# Designing an antibody Fv against an ArsR family regulator

The target is an ArsR family transcriptional regulator from Streptomyces.

Target sequence: MTKLRERKNNRKAVLRFLYGAVEHNRPEVSGSALRAELGLPDEDLFAACVYLADDGLINVEWTSHRTPAAVSLTHDGIRLMEEREEEGEEGEEREIQE

Starting Fv, with each chain numbered sequentially: VH: QVQLVQSGAEVKKPGASVKVSCKASGYTSYVYLIHWVRQAPGQGLEYMGWILLNGDITNYAQKFQGRVTMTRDTSISTVYMEVRRLRSDDTAVYYCATFNVRNGVWGQGTLVTVSS VL: DIVMTQSPSSLSASVGDRVTITCRASQNIDDELHWYQHEPGKAPKLLIYAASVLAGGVTSRFSGSGSGTDFTLTISTLQPEDFATYYCLQREDLIGTFGGGTKVDIK

Co-folded model of the target and the binder:
């Protein structure tokens, strides 16, 4: 797996985890829950969260150690995930399963 | 809408420092990275780095590591970009920007002239 | 660092011409390539993001294509207001990189 594909997969994993939390009426998750679920090295989690925040898809409160303390989807992030859920029912498999 | 307003033009001597401000106003409740880009006369755009508005986290392009410092003052929604040990080739227009594709904005630019 | 090589550095064309500008990345950046228009004295303006997606309010004369390392910006029918310098920007990693720019002069 290339570094580019790893970074893309990490970003998708963050978004999916947060969207699952929204569906269970938990709009904000702790950074520790996100870290435990994804099992990523801290630098990879940092990079994914910075990327998604810069894209306007998540809100991040940061610890003093460059790790997330609290993370939530923005309105745009929720809308993106709703669109991907509809596409996934029809054909998202082609992007993820390569 | 977000607006980015930068401080005015500056003239500096080699060896000095310059600190350019970038004030965000309007709809600023989102988490932002504020990016800095410069353009020297007759040259292209050059990416410098970013600062996270809601935290004191920065990242600099390798060329500027060690000479550039970005800071913020959240009480006035302002970020600063400082270039130390100025050289004549630091003469440029400096821009702050957000890169969100739906709400991306650029400041008006700040001309910094470095001359002896 | 990801190096963006943009060509040509300048070109002259007549109103109505089809213009193409290319960027090559030193490594695979997937579709994380964006195109900006820059007029002297103004801030840069986003034209195309994610290689091929037209930014809001941008005329459909502009289009983008490519993925991986090779990318193209096309102006289908050059207009007098398209006189400007065009830049590609990669943002696949945390630090962006601009191409060298292409100055488009109208004959």
């Amino acid at each position: 797996m290339t570094k580019l594909r790893e970074r893309k997969n990490n970003r998708k994993a963050v978004l999916r985890f947060l969207y699952g939390a929204v569906e269970h009426n938990r709009p904000e998750v702790s950074g520790s829950a996100l870290r435990a679920e994804l099992g990523l090295p801290d630098e990879d989690l940092f990079a994914a969260c910075v990327y998604l925040a810069d894209d306007g898809l998540i809100n991040v409160e940061w610890t003093s150690h460059r790790t997330p303390a609290a993370v939530s989807l923005t309105h745009d992030g929720i809308r993106l995930m709703e669109e991907r859920e509809e596409e996934g029912e029809e054909g998202e498999e082609r992007e993820i399963q390569e | 809408q977000v607006q980015l307003v930068q401080s005015g033009a500056e003239v500096k001597k080699p060896g000095a420092s310059v600190k350019v401000s970038c004030k965000a106003s309007g709809y600023t409740s989102y988490v932002y990275l504020i990016h800095w880009v410069r353009q020297a006369p007759g040259q292209g755009l050059e990416y410098m780095g970013w600062i996270l508005l809601n935290g004191d986290i920065t990242n600099y392009a390798q060329k500027f590591q060690g000479r550039v410092t970005m800071t913020r003052d959240t009480s006035i929604s302002t970020v600063y970009m400082e270039v130390r040990r100025l050289r004549s080739d630091d003469t440029a227009v400096y821009y702050c920007a957000t890169f969100n594709v739906r709400n991306g904005v650029w400041g008006q630019g700040t001309l910094v002239t470095v001359s002896s | 660092d990801i190096v963006m090589t943009q060509s040509p550095s300048s070109l002259s064309a007549s109103v109505g011409d089809r213009v193409t500008i290319t960027c090559r990345a030193s490594q695979n950046i997937d579709d994380e390539l964006h195109w900006y228009q820059h007029e002297p004295g103004k801030a840069p303006k986003l034209l195309i993001y994610a290689a091929s997606v037209l930014a809001g309010g941008v005329t459909s004369r502009f289009s983008g294509s490519g993925s991986g390392t090779d990318f193209t910006l096309t102006i289908s029918t050059l207009q007098p207001e398209d006189f400007a310098t065009y830049y590609c920007l990669q943002r696949e990693d945390l630090i962006g990189t601009f191409g060298g720019g292409t100055k488009v002069d109208i004959k």

Nothing here has been tested in a lab, so every structure and every effect on binding is a model's prediction.

## The light chain and the target's helices

Trial 1 mutates light-chain E to N at position 32, and predicted affinity decreases sharply. In the starting design, E32 lies against target Y51 and hydrogen-bonds to it. The shorter, neutral asparagine gives no reliable model of the complex, so the contacts cannot show what is lost. The start remains the working design.

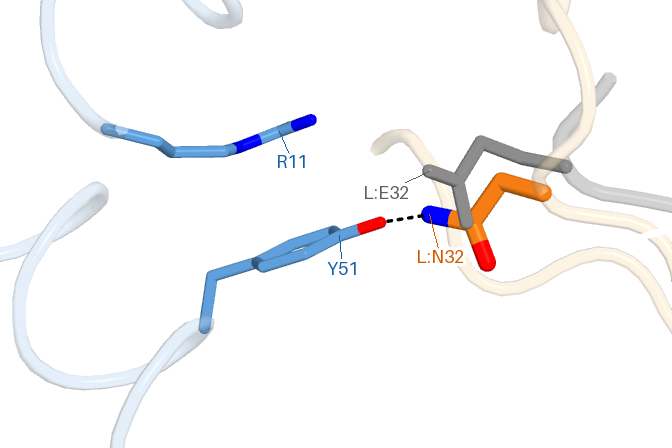
Light-chain E to N at position 32 near target R11 and Y51, with the old side chain in gray, the new one in orange and target residues in blue. These views use one predicted model apiece and draw its polar contacts as dashes; a bond that most other predictions lack is treated as absent in the text.

Trial 2 pairs light-chain E to G at position 32 with light-chain L to I at position 94, and scores below the working design. Glycine has no side chain to offer target Y51. L94 rests on target A47 and V50, whereas isoleucine, which branches closer to the backbone, only grazes A47. Either loss could be responsible, and neither mutation is kept.

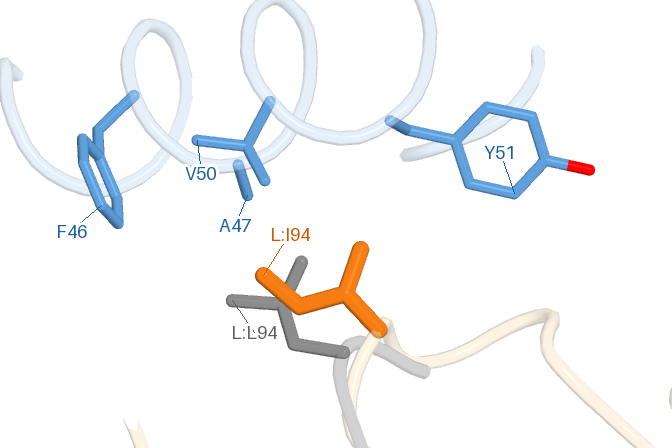
Light-chain L to I at position 94, with target F46, A47, V50 and Y51.

In trial 3, light-chain I to A at position 29 leaves predicted affinity essentially unchanged. Both side chains merely brush target L4, so there is probably little to lose. The binder shifts in the model, trading some contacts for others, and the working design keeps I29.

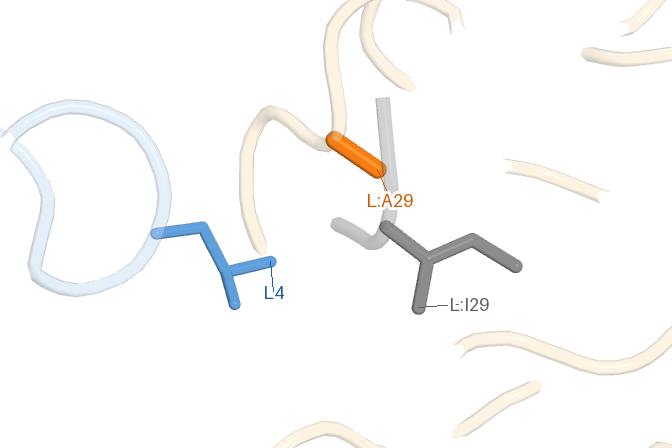
Light-chain I to A at position 29, beside target L4.

Trial 4 combines light-chain E to D at position 32 with light-chain L to A at position 94, and is inferior by the score. Aspartate preserves both the packing and the hydrogen bond with target Y51, but alanine makes no lasting contact where leucine covered target A47 and V50. The lost hydrophobic packing is the likelier cause, though the trial cannot separate the two mutations. Both are dropped.

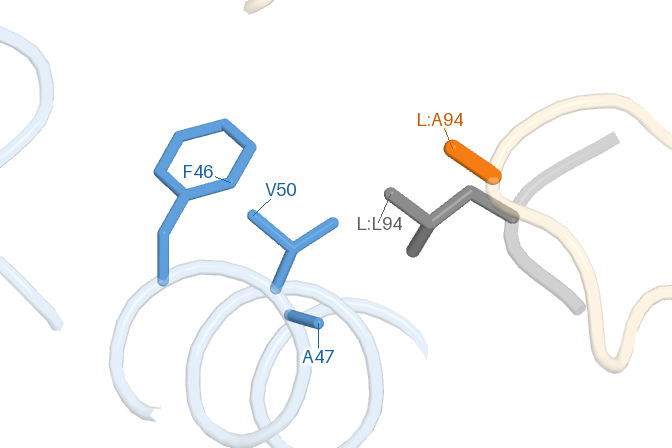
Light-chain L to A at position 94, with target F46, A47 and V50.

Light-chain D to H at position 30, in trial 5, is predicted to impair binding severely. D30 sits against target L4 and K8 and forms a salt bridge with the lysine. Histidine is bulkier and has no negative charge, which plausibly suits this basic helix poorly, although the variant cannot be placed on the target with confidence. D30 stays.

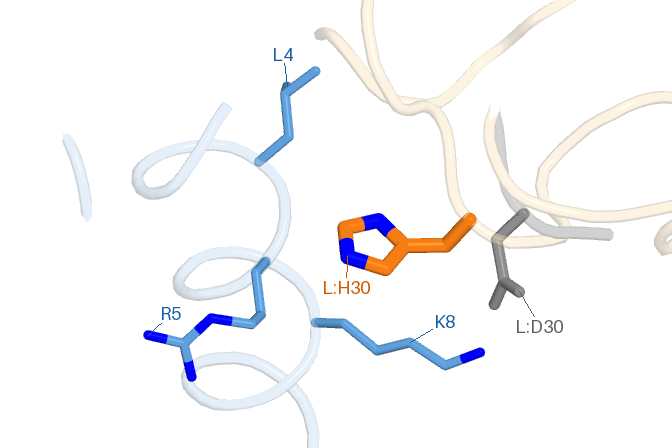
Light-chain D to H at position 30, with target L4, R5 and K8.

## Hydrophobic surfaces and the basic helix

Trial 6 changes heavy-chain I to M at position 57 and scores level with the working design. Methionine lies against target F46, W62 and R66 just as isoleucine does, suggesting that this surface accepts either hydrophobic shape. The mutation is not carried forward.

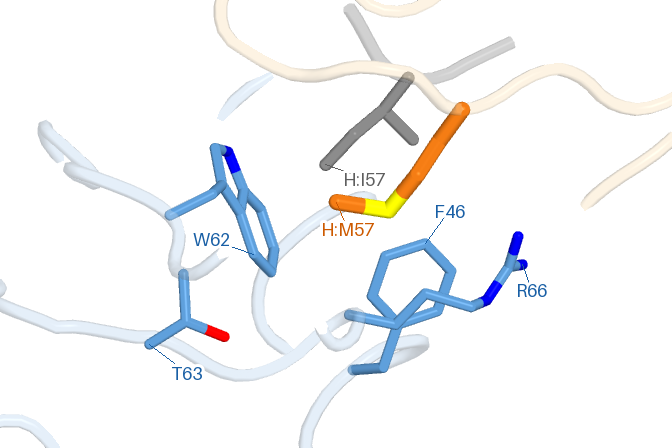
Heavy-chain I to M at position 57, with target F46, W62, T63 and R66.

With heavy-chain L to I at position 33 and light-chain L to F at position 94, predicted affinity decreases in trial 7. The original leucines touch target D54 and the A47/V50 patch, respectively. Different branching or a large ring might disturb that fit, but no dependable structure emerges to implicate either. Both leucines remain.

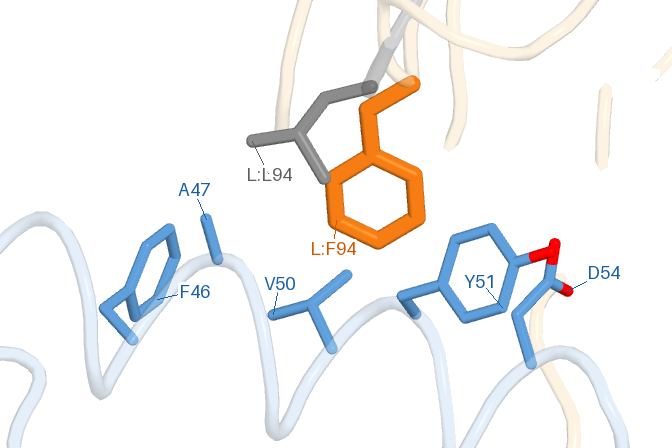
Light-chain L to F at position 94, overlaid on the earlier design's pose, with target F46, A47, V50, Y51 and D54.

Trial 8 makes heavy-chain L to D at position 52 and light-chain E to K at position 92, and scores far below the working design. L52 leans on target W62, while E92 forms salt bridges with target R7 and R11. The variant has no trustworthy pose, but chemistry suggests problems at both sites: a carboxylate replaces a hydrophobic contact, and a positive charge faces arginines. The pair is discarded.

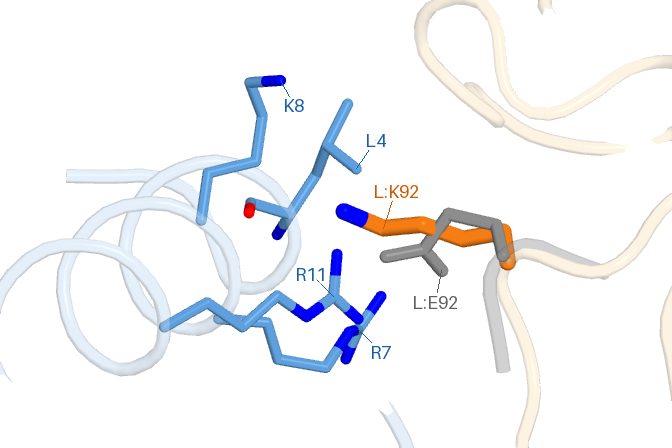
Light-chain E to K at position 92, overlaid on the earlier design's pose, with target L4, R7, K8 and R11.

## The CDR3 loops around target V50, D54 and D55

In trial 9, heavy-chain V to P at position 101 is predicted to improve binding. Valine has no consistent contact with the target, whereas the proline ring settles against target D55. Proline also restricts the backbone and may steady CDR-H3. P101 enters the working design.

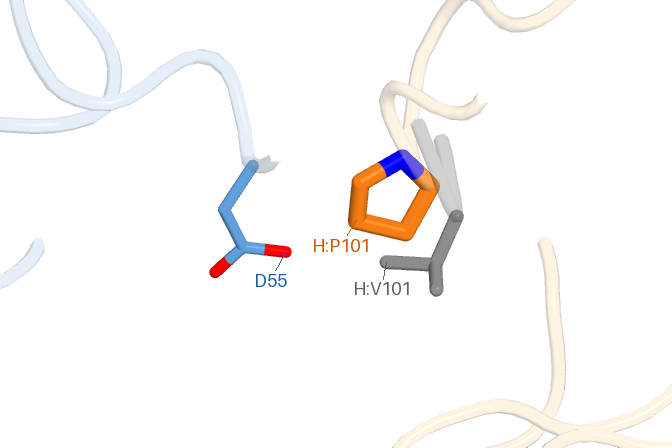
Heavy-chain V to P at position 101, beside target D55.

Trial 10, light-chain R to N at position 91, is inferior by the score. In the working design, R91 forms salt bridges with target D54 and D55, but asparagine hardly reaches D54. This acidic spot appears to need a long, positively charged partner, and R91 is retained.

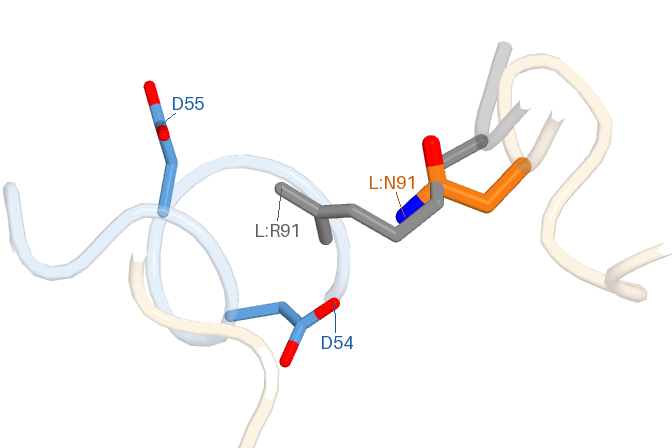
Light-chain R to N at position 91, with target D54 and D55.

Trial 11 mutates light-chain L to D at position 94, and predicted affinity decreases steeply. Aspartate loses leucine's hold on target A47 and V50, and heavy-chain contacts with target W62 and D55 slip too. A carboxylate is costly to strip of water and probably gains nothing from this nonpolar patch. The working design keeps L94.

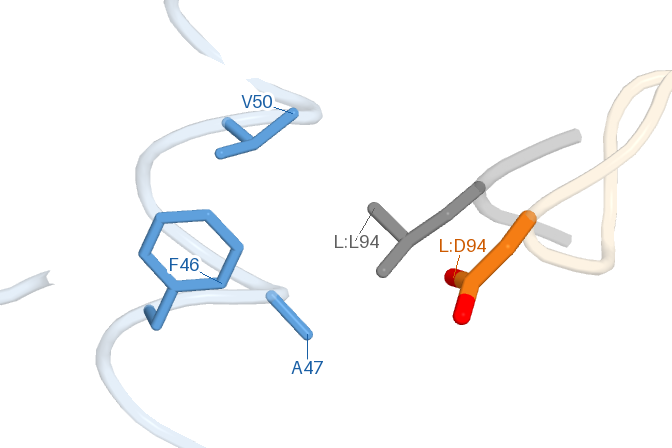
Light-chain L to D at position 94, with target F46, A47 and V50.

## Target W62, Y51 and their surroundings

Heavy-chain G to A at position 55, in trial 12, scores above the working design. Glycine makes no stable contact, while alanine packs against target W62. The added methyl group likely covers more of the tryptophan ring, and heavy-chain Y30 also gains contact with target T74. A55 is carried forward.

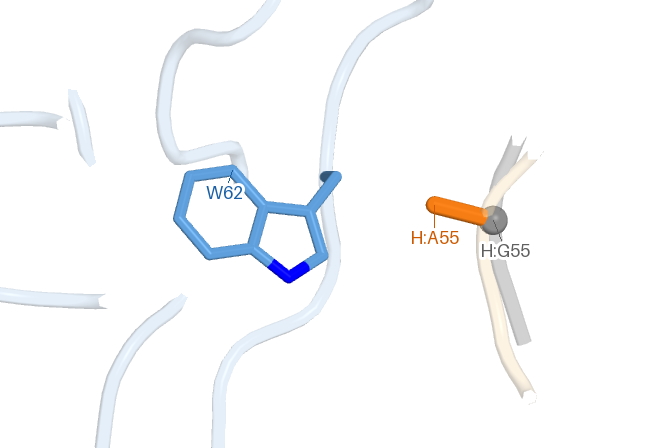
Heavy-chain G to A at position 55, beside target W62.

Trial 13 joins heavy-chain F to L at position 99 with light-chain E to N at position 32, and is predicted to impair binding. Either residue at heavy-chain 99 only skims target D54. Light-chain E32 by now forms salt bridges with target K8 and R11, which asparagine gives up while keeping its hold on Y51. The cost cannot be assigned to either mutation, and both are set aside.

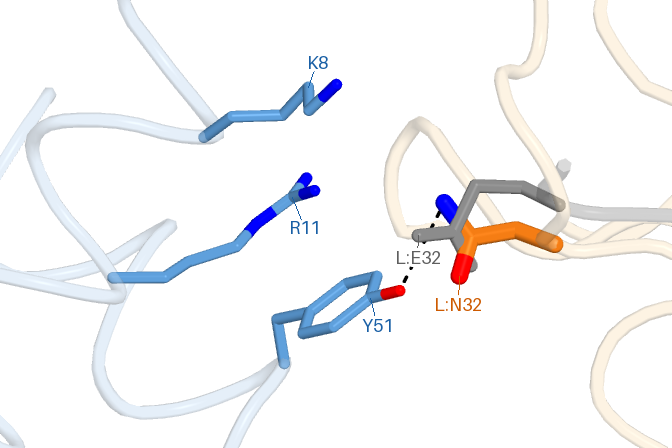
Light-chain E to N at position 32, with target K8, R11 and Y51.

For trial 14, heavy-chain Y to H at position 30 and heavy-chain F to L at position 99, predicted affinity decreases. Histidine meets target T74 as tyrosine does, and L99 loses the faint contact with target D54. Elsewhere, light-chain R91 loses its salt bridge with target D55. F99 may support the neighbouring loops, but that is only a guess from paired mutations. The working design is unchanged.

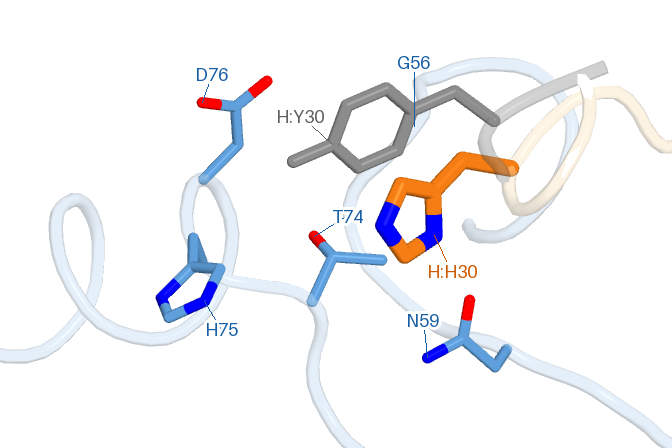
Heavy-chain Y to H at position 30, with target G56, N59, T74, H75 and D76.

Trial 15 makes heavy-chain Y to N at position 32 and heavy-chain L to I at position 52, and is superior by the score. Tyrosine touches and hydrogen-bonds to target N59, whereas the smaller asparagine sits against target A53. Isoleucine keeps the hydrophobic contact with target W62, and light-chain L94 now also reaches target Y51. The fit may be better overall, but these exchanges do not clearly explain the gain. Both mutations join the working design.

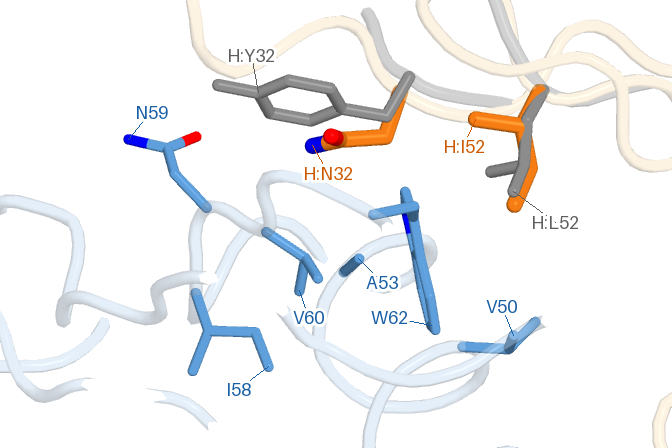
Heavy-chain Y to N at position 32 and L to I at position 52, with target V50, A53, N59 and W62.

Trial 16 applies light-chain E to N at position 32 alone, and the score is about the same. Asparagine again keeps the packing and hydrogen bond with target Y51 while losing the salt bridges with K8 and R11. The same mutation scores far below the start in trial 1, so its effect seems to depend on the rest of the binder. E32 stays.

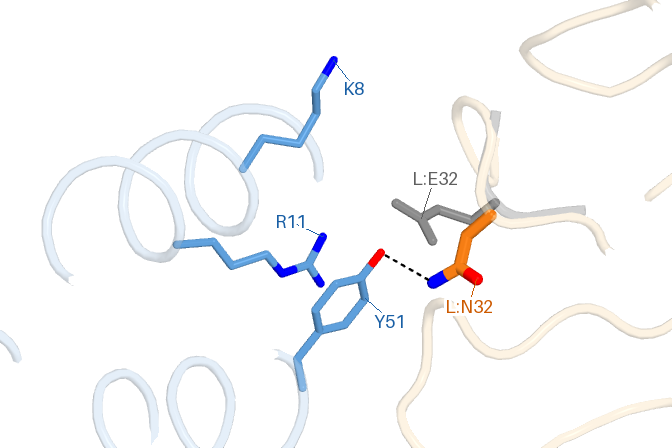
Light-chain E to N at position 32, shown with target K8, R11 and Y51.

## CDR-H2 and the charge at target D54

In trial 17, heavy-chain N to R at position 54 comes with light-chain R to K at position 91, and predicted affinity increases. Asparagine only brushes target V60 and W62, and the arginine replacing it finds no steady partner. K91 preserves the salt bridge with target D54. Light-chain D93 gains a salt bridge with target R7, which may help, although heavy-chain R102 now lies near the like-charged target R79. Neither mutation can be credited alone, and both are kept.

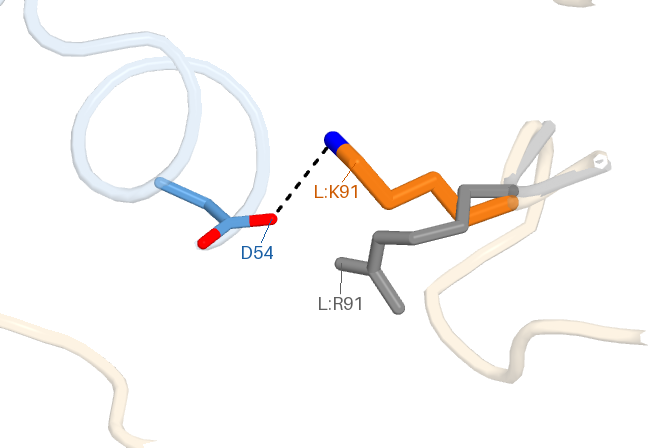
Light-chain R to K at position 91, beside target D54.

## The whole interface

The design from trial 17 is the best overall. It scores far above the start, and its interface is modelled with confidence.

Final Fv: VH: QVQLVQSGAEVKKPGASVKVSCKASGYTSYVNLIHWVRQAPGQGLEYMGWIILRADITNYAQKFQGRVTMTRDTSISTVYMEVRRLRSDDTAVYYCATFNPRNGVWGQGTLVTVSS VL: DIVMTQSPSSLSASVGDRVTITCRASQNIDDELHWYQHEPGKAPKLLIYAASVLAGGVTSRFSGSGSGTDFTLTISTLQPEDFATYYCLQKEDLIGTFGGGTKVDIK

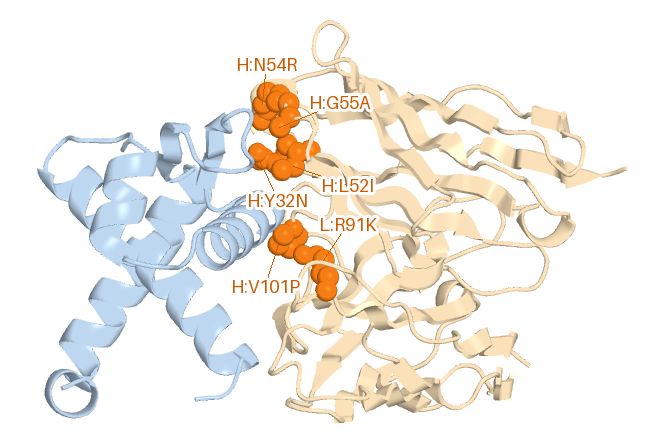
The final complex, with the target in pale blue, the binder in pale orange and side chains that differ from the start as orange spheres.

The predictions favor acidic residues facing the target's R7, K8 and R11, supplied by light-chain D30, D31, E32, E92 and D93. Of these, D30 has the most direct support, while position 32 tolerates asparagine in a later design that preserves the Y51 contact. Target D54 calls for a long positive side chain at light-chain 91, alongside a hydrogen bond from heavy-chain H35. Heavy-chain R102 similarly pairs with target D76.

The nonpolar surfaces favor well-fitting hydrophobic partners: light-chain L94 on target A47 and V50, heavy-chain I52 and A55 on W62, and isoleucine or methionine at heavy-chain 57 across F46 and W62. Heavy-chain P101 adds compact packing against target D55.

The predictions argue against removing the charge at light-chain 30 or 91, and against replacing light-chain L94, above all with an acid. A positive charge at light-chain 92, an acid at heavy-chain 52 and leucine at heavy-chain 99 also look unfavorable, though each is seen only alongside another mutation.